# Side-chain swaps in a minibinder against an MTTase N-terminal domain

The starting design is a helical, 80-residue minibinder modelled against the MTTase N-terminal domain of tRNA-2-methylthio-N(6)-dimethylallyladenosine synthase from Deinococcus geothermalis. All structures and binding outcomes here are computer predictions, not measurements.

Target: MRAHLITYGCQMNEYDTHLVESQLVSFGADIVSSVDEADFVLINTCAVRGKPVDKVRSLLGDLRKQKAQRPLVVGMMGCLAQLEEGQQIARKFEVDVLLGPGSLLDIGKALETNER

Starting design: MSPADRRAFAKIRGALVLVAIILQNARGGRRISLRFFAPMDMWRRESRRLARASGDPRVQRLYRAFLRAYREARRRILEQ

Structure prediction before any mutation:
């Protein structure tokens, strides 16, 4: 898996992105520096209004187009993914997965069981 | 493990993680789009090709784990 993580927002979002990145690396993921290199793009945002949401919508629109041309998984995390407004955005733009708090811990546990 | 076997292992493990993320969303009650079948089927075909090209038993075991997760994800999508 080649993952690209994009963060919109404050230093707390950057910290959460770093934690998720470290978890993905522990699962054998390669962190890549661009969407074009990625099989999985994960967007971390808590913005629900203003220019940050517009930027997220623009990115999701481009990713939806790329999903039509190549195998690509798009995910959302952060406060927006928890809110009704973010879930509406996820449905509109065909976001594939929402990552809540602890989602990757459960995945790590499941993978450890399967690797026994 | 050869460099080719290490690459095959890493690619199949990445596919398994993506399917595990899908399964976690399904267990959380999120409805999953039928559009997921296309990328999941691509990962299945590529993982099969990599496993067939490798003689390494670790790659084979990982491929079988991927297939179990793939079948579970497919079943959940069809039953929602």
């Amino acid at each position: 898996m080649r993952a690209h993580l994009i963060t919109y927002g404050c230093q707390m979002n950057e910290y959460d992105t770093h934690l998720v990145e470290s978890q993905l690396v522990s699962f054998g993921a390669d962190i890549v520096s661009s969407v074009d290199e990625a099989d999985f793009v994960l967007i971390n945002t808590c913005a629900v209004r203003g220019k940050p949401v517009d930027k997220v919508r623009s990115l999701l629109g481009d990713l939806r187009k790329q999903k039509a041309q190549r195998p690509l998984v798009v995910g959302m995390m952060g406060c927006l993914a928890q809110l009704e407004e973010g879930q509406q955005i996820a449905r509109k733009f065909e976001v594939d997965v929402l990552l809540g708090p602890g989602s990757l811990l459960d995945i790590g546990k499941a993978l450890e069981t399967n690797e026994r | 493990m050869s460099p080719a076997d290490r690459r095959a292992f890493a690619k199949i493990r990445g596919a398994l993680v993506l399917v595990a993320i899908i399964l976690q969303n399904a267990r959380g009650g999120r409805r999953i789009s039928l559009r997921f079948f296309a990328p999941m089927d691509m990962w299945r075909r590529e993982s099969r090709r990599l496993a067939r090209a490798s003689g390494d038993p670790r790659v084979q075991r990982l491929y079988r784990a991927f297939l179990r997760a793939y079948r579970e994800a497919r079943r959940r999508i069809l039953e929602q």

The binder's first helix lays Leu16, Val17, Leu18, Ala20 and Ile21 across a hydrophobic surface formed by target Met1, Phe27, Phe40, Val97, Ile107 and Leu111. Polar contacts flank this patch, while the second helix reaches target Pro71, Val73, Glu94 and Asp96. Each trial alters the parent, meaning the best binder so far.

## Trial 1

Up, down or flat: how does Ile21Val/Trp43Val affect predicted binding?

Prediction: Down. In the parent, Ile21 rests on target Val97 and Ile107, and Trp43 on target Val73. Shrinking both probably costs hydrophobic packing, but the variant cannot be placed reliably, and neither swap is isolated.

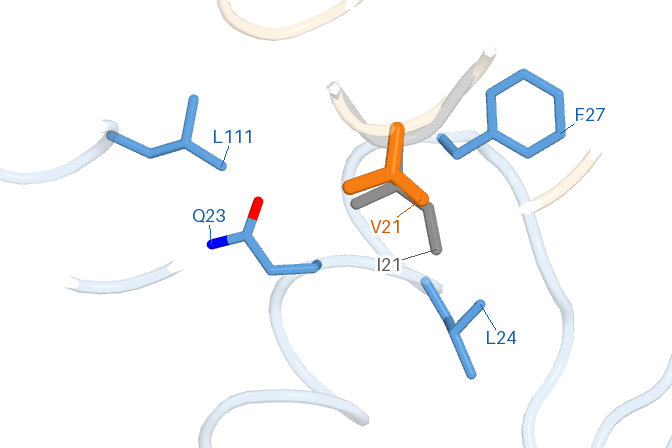
Ile21Val is overlaid on the variant's pose, old side chain gray and new orange, with target Gln23, Leu24, Phe27 and Leu111 in blue. In every panel, a dashed line is a polar contact in that particular model; the text goes by what most predictions agree on, which may be fewer bonds.

## Trial 2

If we make Ile21Phe/Trp43Leu, do we lose predicted affinity?

Prediction: Yes, it falls. The same two positions stay hydrophobic, one growing and one shrinking, yet no dependable binding mode emerges. Together with trial 1, this suggests that shape matters at one or both.

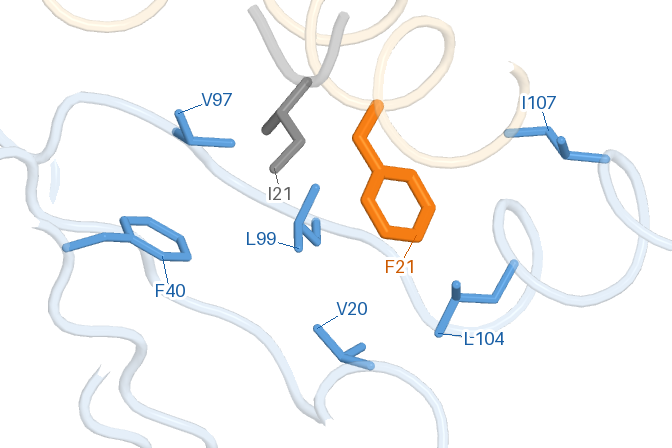
Ile21Phe is shown with target Phe40, Val97, Leu99 and Ile107.

## Trial 3

Our budget covers only variants predicted to bind better. Does Arg13Met qualify?

Prediction: It doesn't; binding goes down. Binder Arg13, on the first helix, lies against target Phe27, hydrogen-bonds to its backbone and forms a salt bridge with target Glu115. Methionine can replace neither polar interaction, which may explain the decline, though its placement is uncertain.

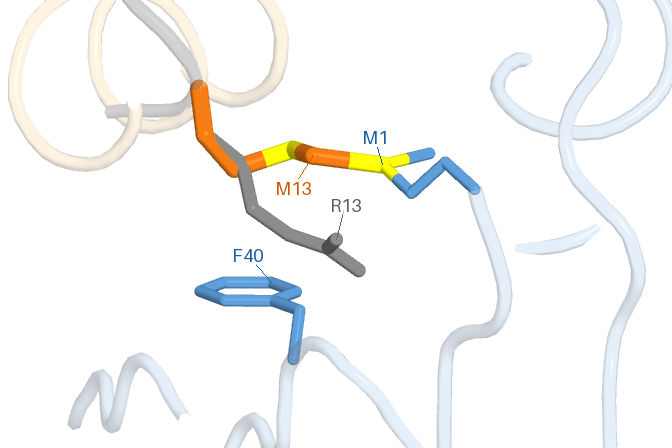
An overlay shows Arg13Met with target Met1 and Phe40.

## Trial 4

Does Leu18Ala send predicted binding up or down, or leave it flat?

Prediction: Up, by a lot. On the first helix, leucine touches target Met1 and Phe40, whereas alanine keeps only Met1. Meanwhile, binder Trp43 gains packing and a hydrogen bond with target Asp39. Removing bulk plausibly lets both helices settle better. This variant becomes the parent.

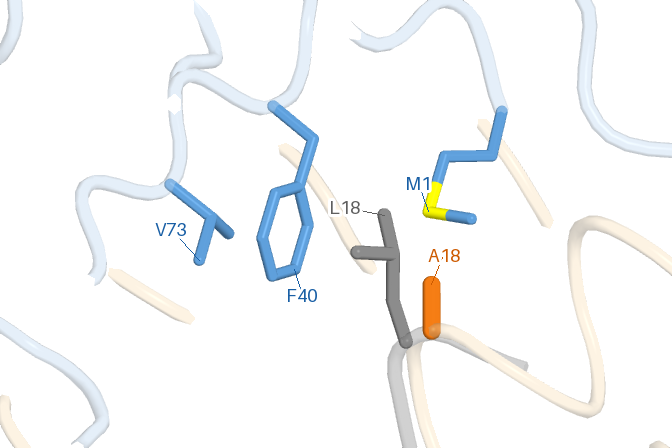
Leu18Ala is shown with target Met1, Phe40 and Val73.

## Trial 5

Does Arg13Tyr/Arg35Met cost us predicted affinity?

Prediction: Yes, it falls sharply. The parent's Arg13 and second-helix Arg35 form salt bridges with target Glu115 and Glu94, respectively. Both replacements are neutral, and the variant has no trustworthy pose. Lost charge pairing is a likely cause, though the blame cannot be divided.

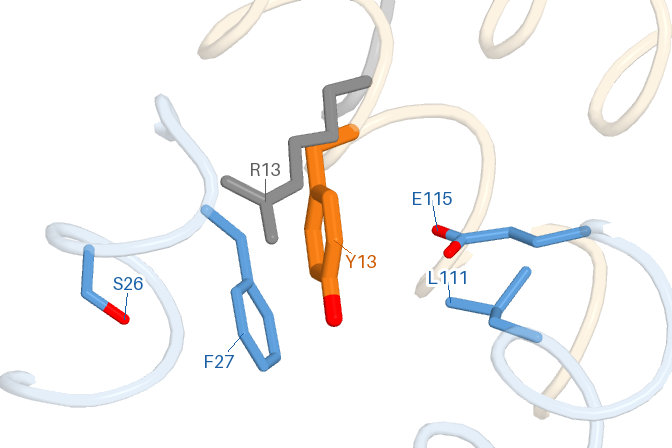
Arg13Tyr is shown with target Ser26, Phe27, Leu111 and Glu115.

## Trial 6

If only predicted improvements earn a place, does Arg13Tyr/Met42Gln qualify?

Prediction: It doesn't; binding drops steeply. Binder Arg35 stays this time, but position 13 again loses its charge. On the second helix, polar glutamine replaces a methionine that leans on target Asp39 and Pro71. Either swap could hurt, and the new arrangement is too uncertain to tell.

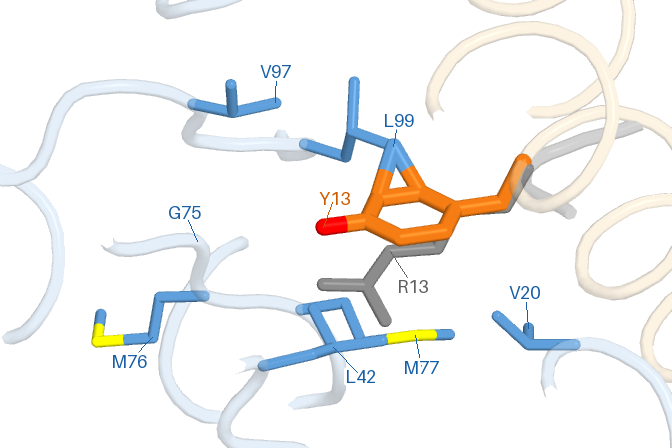
An overlay shows Arg13Tyr with target Val20, Leu42, Met77 and Val97.

## Trial 7

Up, down or flat: where does Asn25Ala/Ser33Leu take predicted binding?

Prediction: Far down. Binder Asn25, on the first helix, touches target Val97 and hydrogen-bonds to the backbone of target Leu98. Binder Ser33, in a loop, only grazes target Asp96. Alanine's inability to make that hydrogen bond is the natural suspect, but paired swaps and an unreliable pose leave this unproven.

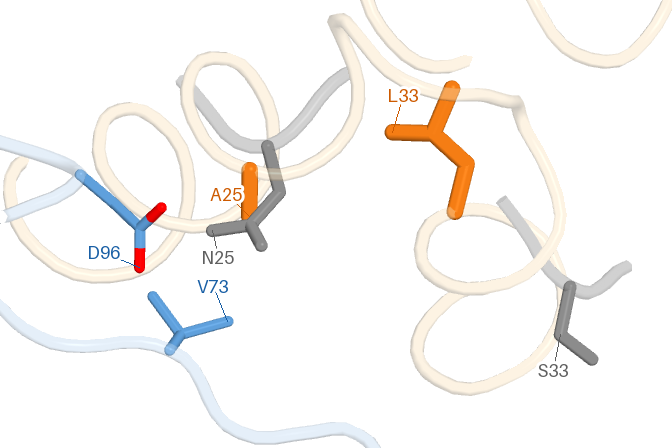
An overlay shows Asn25Ala/Ser33Leu with target Val73 and Asp96.

## Trial 8

If we make Arg13His, do we lose predicted affinity?

Prediction: Yes, a great deal. In this parent, Arg13 hydrogen-bonds to the backbone of target Ser26, lies along target Phe27 and Leu111, and pairs with target Glu115. Histidine, shorter and mostly neutral, probably cannot do all three jobs. The variant finds no convincing fit.

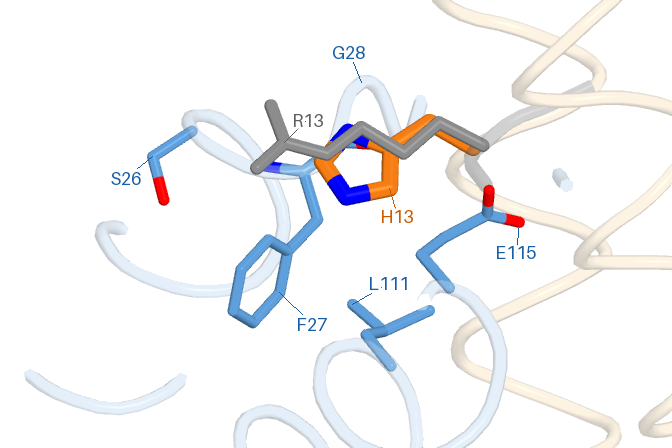
Arg13His is shown with target Ser26, Phe27, Leu111 and Glu115.

## Trial 9

We can fund only predicted gains. Does Gln24Ala/Phe36Glu qualify?

Prediction: It doesn't; binding is much weaker. The parent's first-helix Gln24 hydrogen-bonds to target Ser103, and its second-helix Phe36 covers target Val73, Asp96 and Val97. Alanine cannot make those bonds, and glutamate may repel Asp96. The variant's own contacts are unresolved.

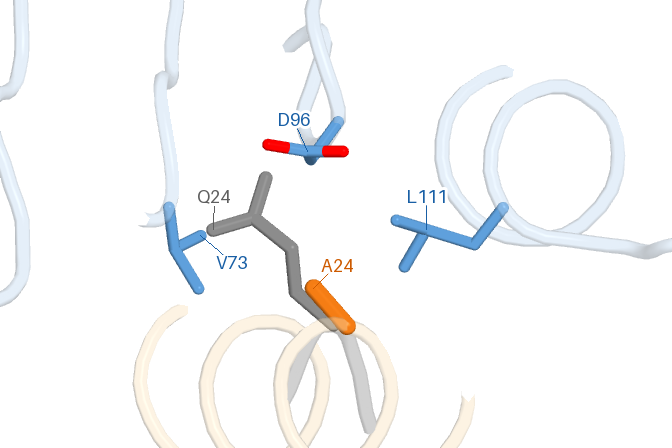
An overlay shows Gln24Ala with target Val73, Asp96 and Leu111.

## Trial 10

Is predicted binding up, down or flat with Arg13Met/Arg35Val?

Prediction: Down, heavily. The salt bridges to target Glu115 and Glu94 disappear, and the binder sits differently: its Met13 meets target Met1 and Phe40, while its Val35 brushes target Leu105. One or both arginines may help set the parent's orientation.

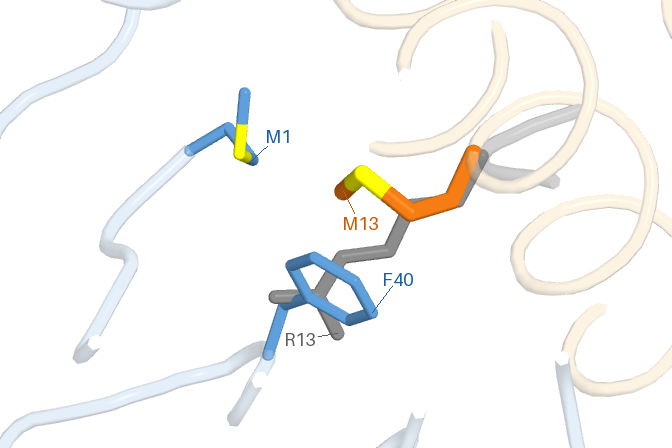
An overlay shows Arg13Met with target Met1 and Phe40.

## Trial 11

Do we give up predicted affinity with Ala20Leu?

Prediction: No, we gain it. Alanine at this first-helix site reaches only target Ile107, while leucine also reaches Ala110 and Leu111 on the same target helix. The wider hydrophobic coverage apparently outweighs some packing lost by binder Ile21 and Asn25. Ala20Leu joins Leu18Ala in the parent.

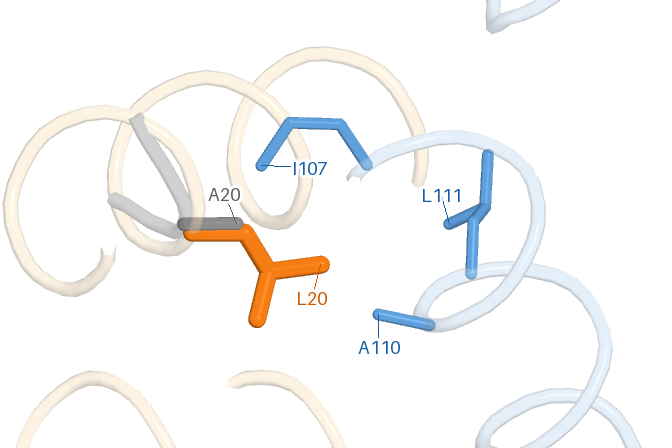
Ala20Leu is shown with target Ile107, Ala110 and Leu111.

## Trial 12

With a budget for predicted improvements alone, does Lys11Arg/Arg13Glu qualify?

Prediction: It doesn't; binding falls a long way. The parent's Lys11 pairs with target Asp30, and its Arg13 with target Glu115. The first swap preserves charge while the second reverses it, making repulsion at position 13 the likelier culprit. No reliable pose is available to confirm this.

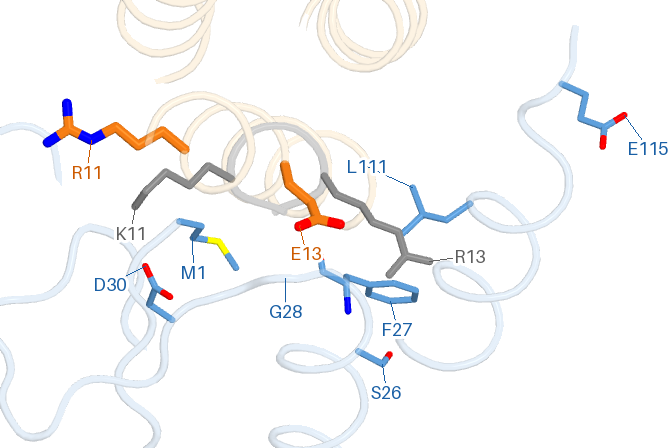
Lys11Arg/Arg13Glu is shown with target Phe27, Asp30 and Glu115.

## Trial 13

Up, down or flat: what does Ala38Val do to predicted binding?

Prediction: Down. Both alanine and valine at this second-helix position touch target Pro71, so the contacts do not explain the loss. Valine's branched side chain may suit the helix less well.

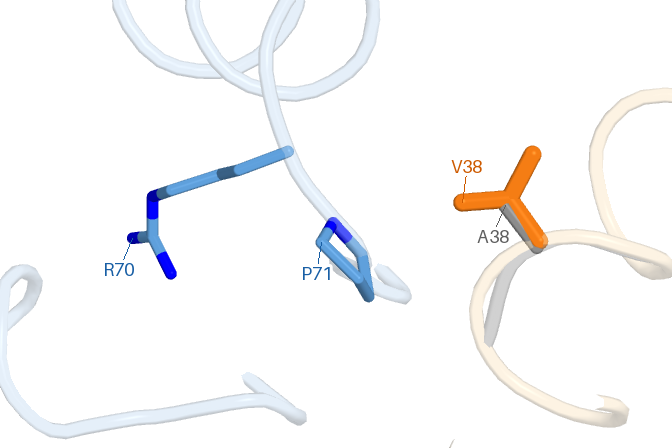
Ala38Val is shown with target Arg70 and Pro71.

## Trial 14

If we make Ala18Ile, does predicted affinity suffer?

Prediction: Yes, severely. Isoleucine keeps target Met1 and adds target Phe40 and Val73. However, binder Ile21 loses Phe40, and binder Lys11 loses its salt bridge to target Asp30. As with leucine here, bulk seems to disturb how the helix sits, despite the added contacts.

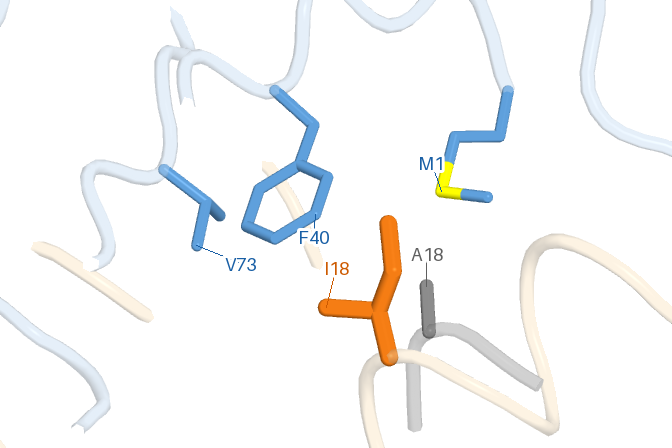
Ala18Ile is shown with target Met1, Phe40 and Val73.

## Trial 15

Only predicted gains make the cut. Does Phe36Asp?

Prediction: It doesn't; binding drops greatly. A short acid replaces the ring covering target Val73, Asp96 and Val97, and the binder's placement becomes uncertain. As with glutamate in trial 9, negative charge probably suits neither Asp96 nor the neighbouring valines.

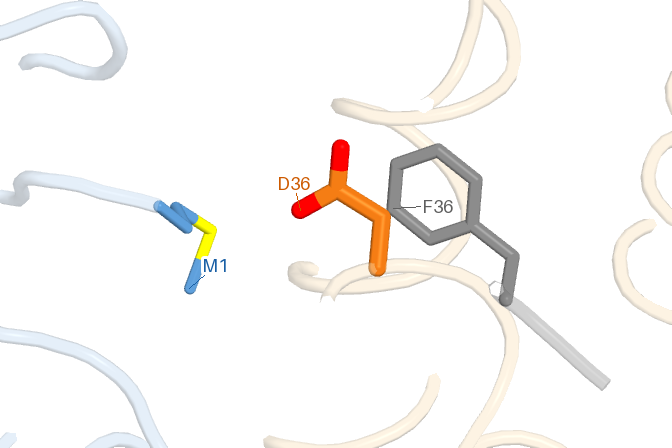
An overlay shows Phe36Asp with target Met1.

## Trial 16

Is predicted binding up, down or flat with Ala10Gln/Phe36Val?

Prediction: Up, by a wide margin. Binder position 10, on the first helix, only skims target Gly28 before and after. Valine at 36 keeps just target Asp96, while binder Pro39 and Trp43 gain packing on target Leu72 and Val73, respectively. Binder Arg35 trades its bridge with target Glu94 for contact with target Ala68, and binder Gln24 loses a hydrogen bond to target Ser103. A smaller, uncharged residue at 36 may let the second helix settle, but neither swap can take sole credit. Both enter the parent.

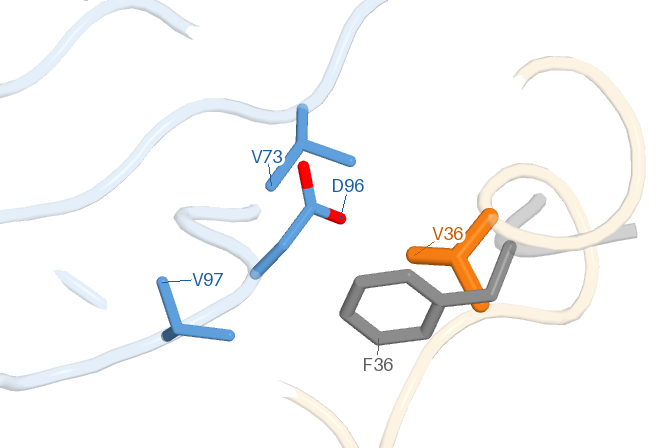
Phe36Val is shown with target Val73, Asp96 and Val97.

## Trial 17

If we make Arg35Lys, do we lose predicted affinity?

Prediction: No, it stays about the same. Arginine rests against target Ala68, whereas lysine forms a salt bridge with target Glu94. That bridge seems to bring little net benefit, and the parent is kept.

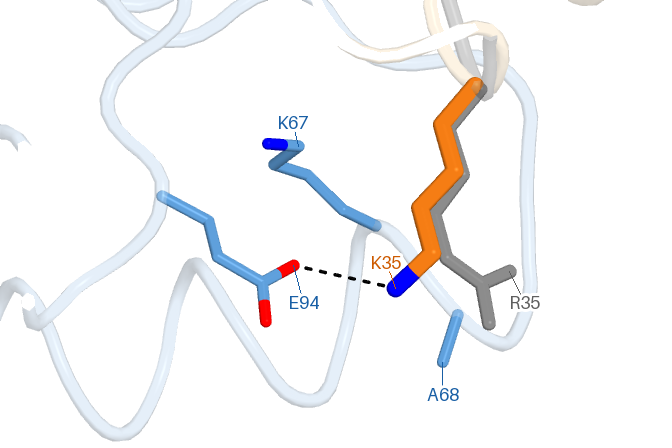
Arg35Lys is shown with target Lys67, Ala68 and Glu94.

## What this target wants

The best design overall carries Ala10Gln/Leu18Ala/Ala20Leu/Phe36Val. It is predicted to bind far better than the start, with a confidently modelled interface.

Final design: MSPADRRAFQKIRGALVAVLIILQNARGGRRISLRVFAPMDMWRRESRRLARASGDPRVQRLYRAFLRAYREARRRILEQ

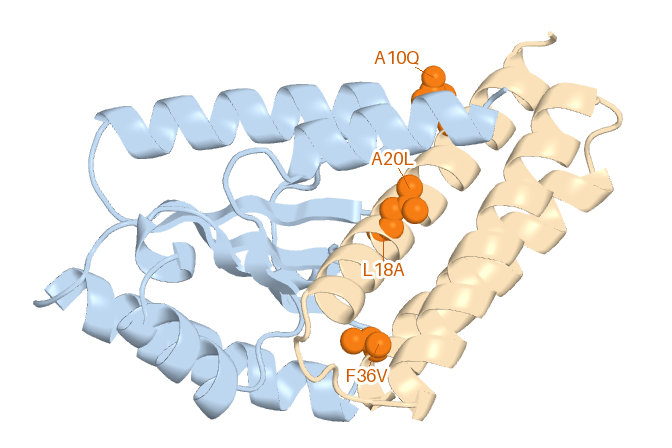
The final complex shows the target in pale blue and the binder in pale orange, with side chains that differ from the start as orange spheres.

The predictions favor a hydrophobic first helix with carefully placed bulk: alanine at 18 beside target Met1, leucine at 20 against target Ala110 and Leu111, and isoleucine at 21 among target Phe40, Val97, Leu99 and Ile107. They also favor arginine at 13, which combines packing, a backbone hydrogen bond and a salt bridge to target Glu115.

On the second helix, the favored design has valine at 36 and alanine at 38, while 35 accepts arginine or lysine. Binder Gln24, Asn25 and Trp43 supply hydrogen bonds to target Ser103, Leu98 and Asp39, respectively. They look worth keeping, although, like binder Ile21 and Met42, they are changed only in paired swaps.

The predictions argue against replacing binder Arg13, placing leucine or isoleucine at 18 or valine at 38, and putting an acid at 36 beside target Asp96.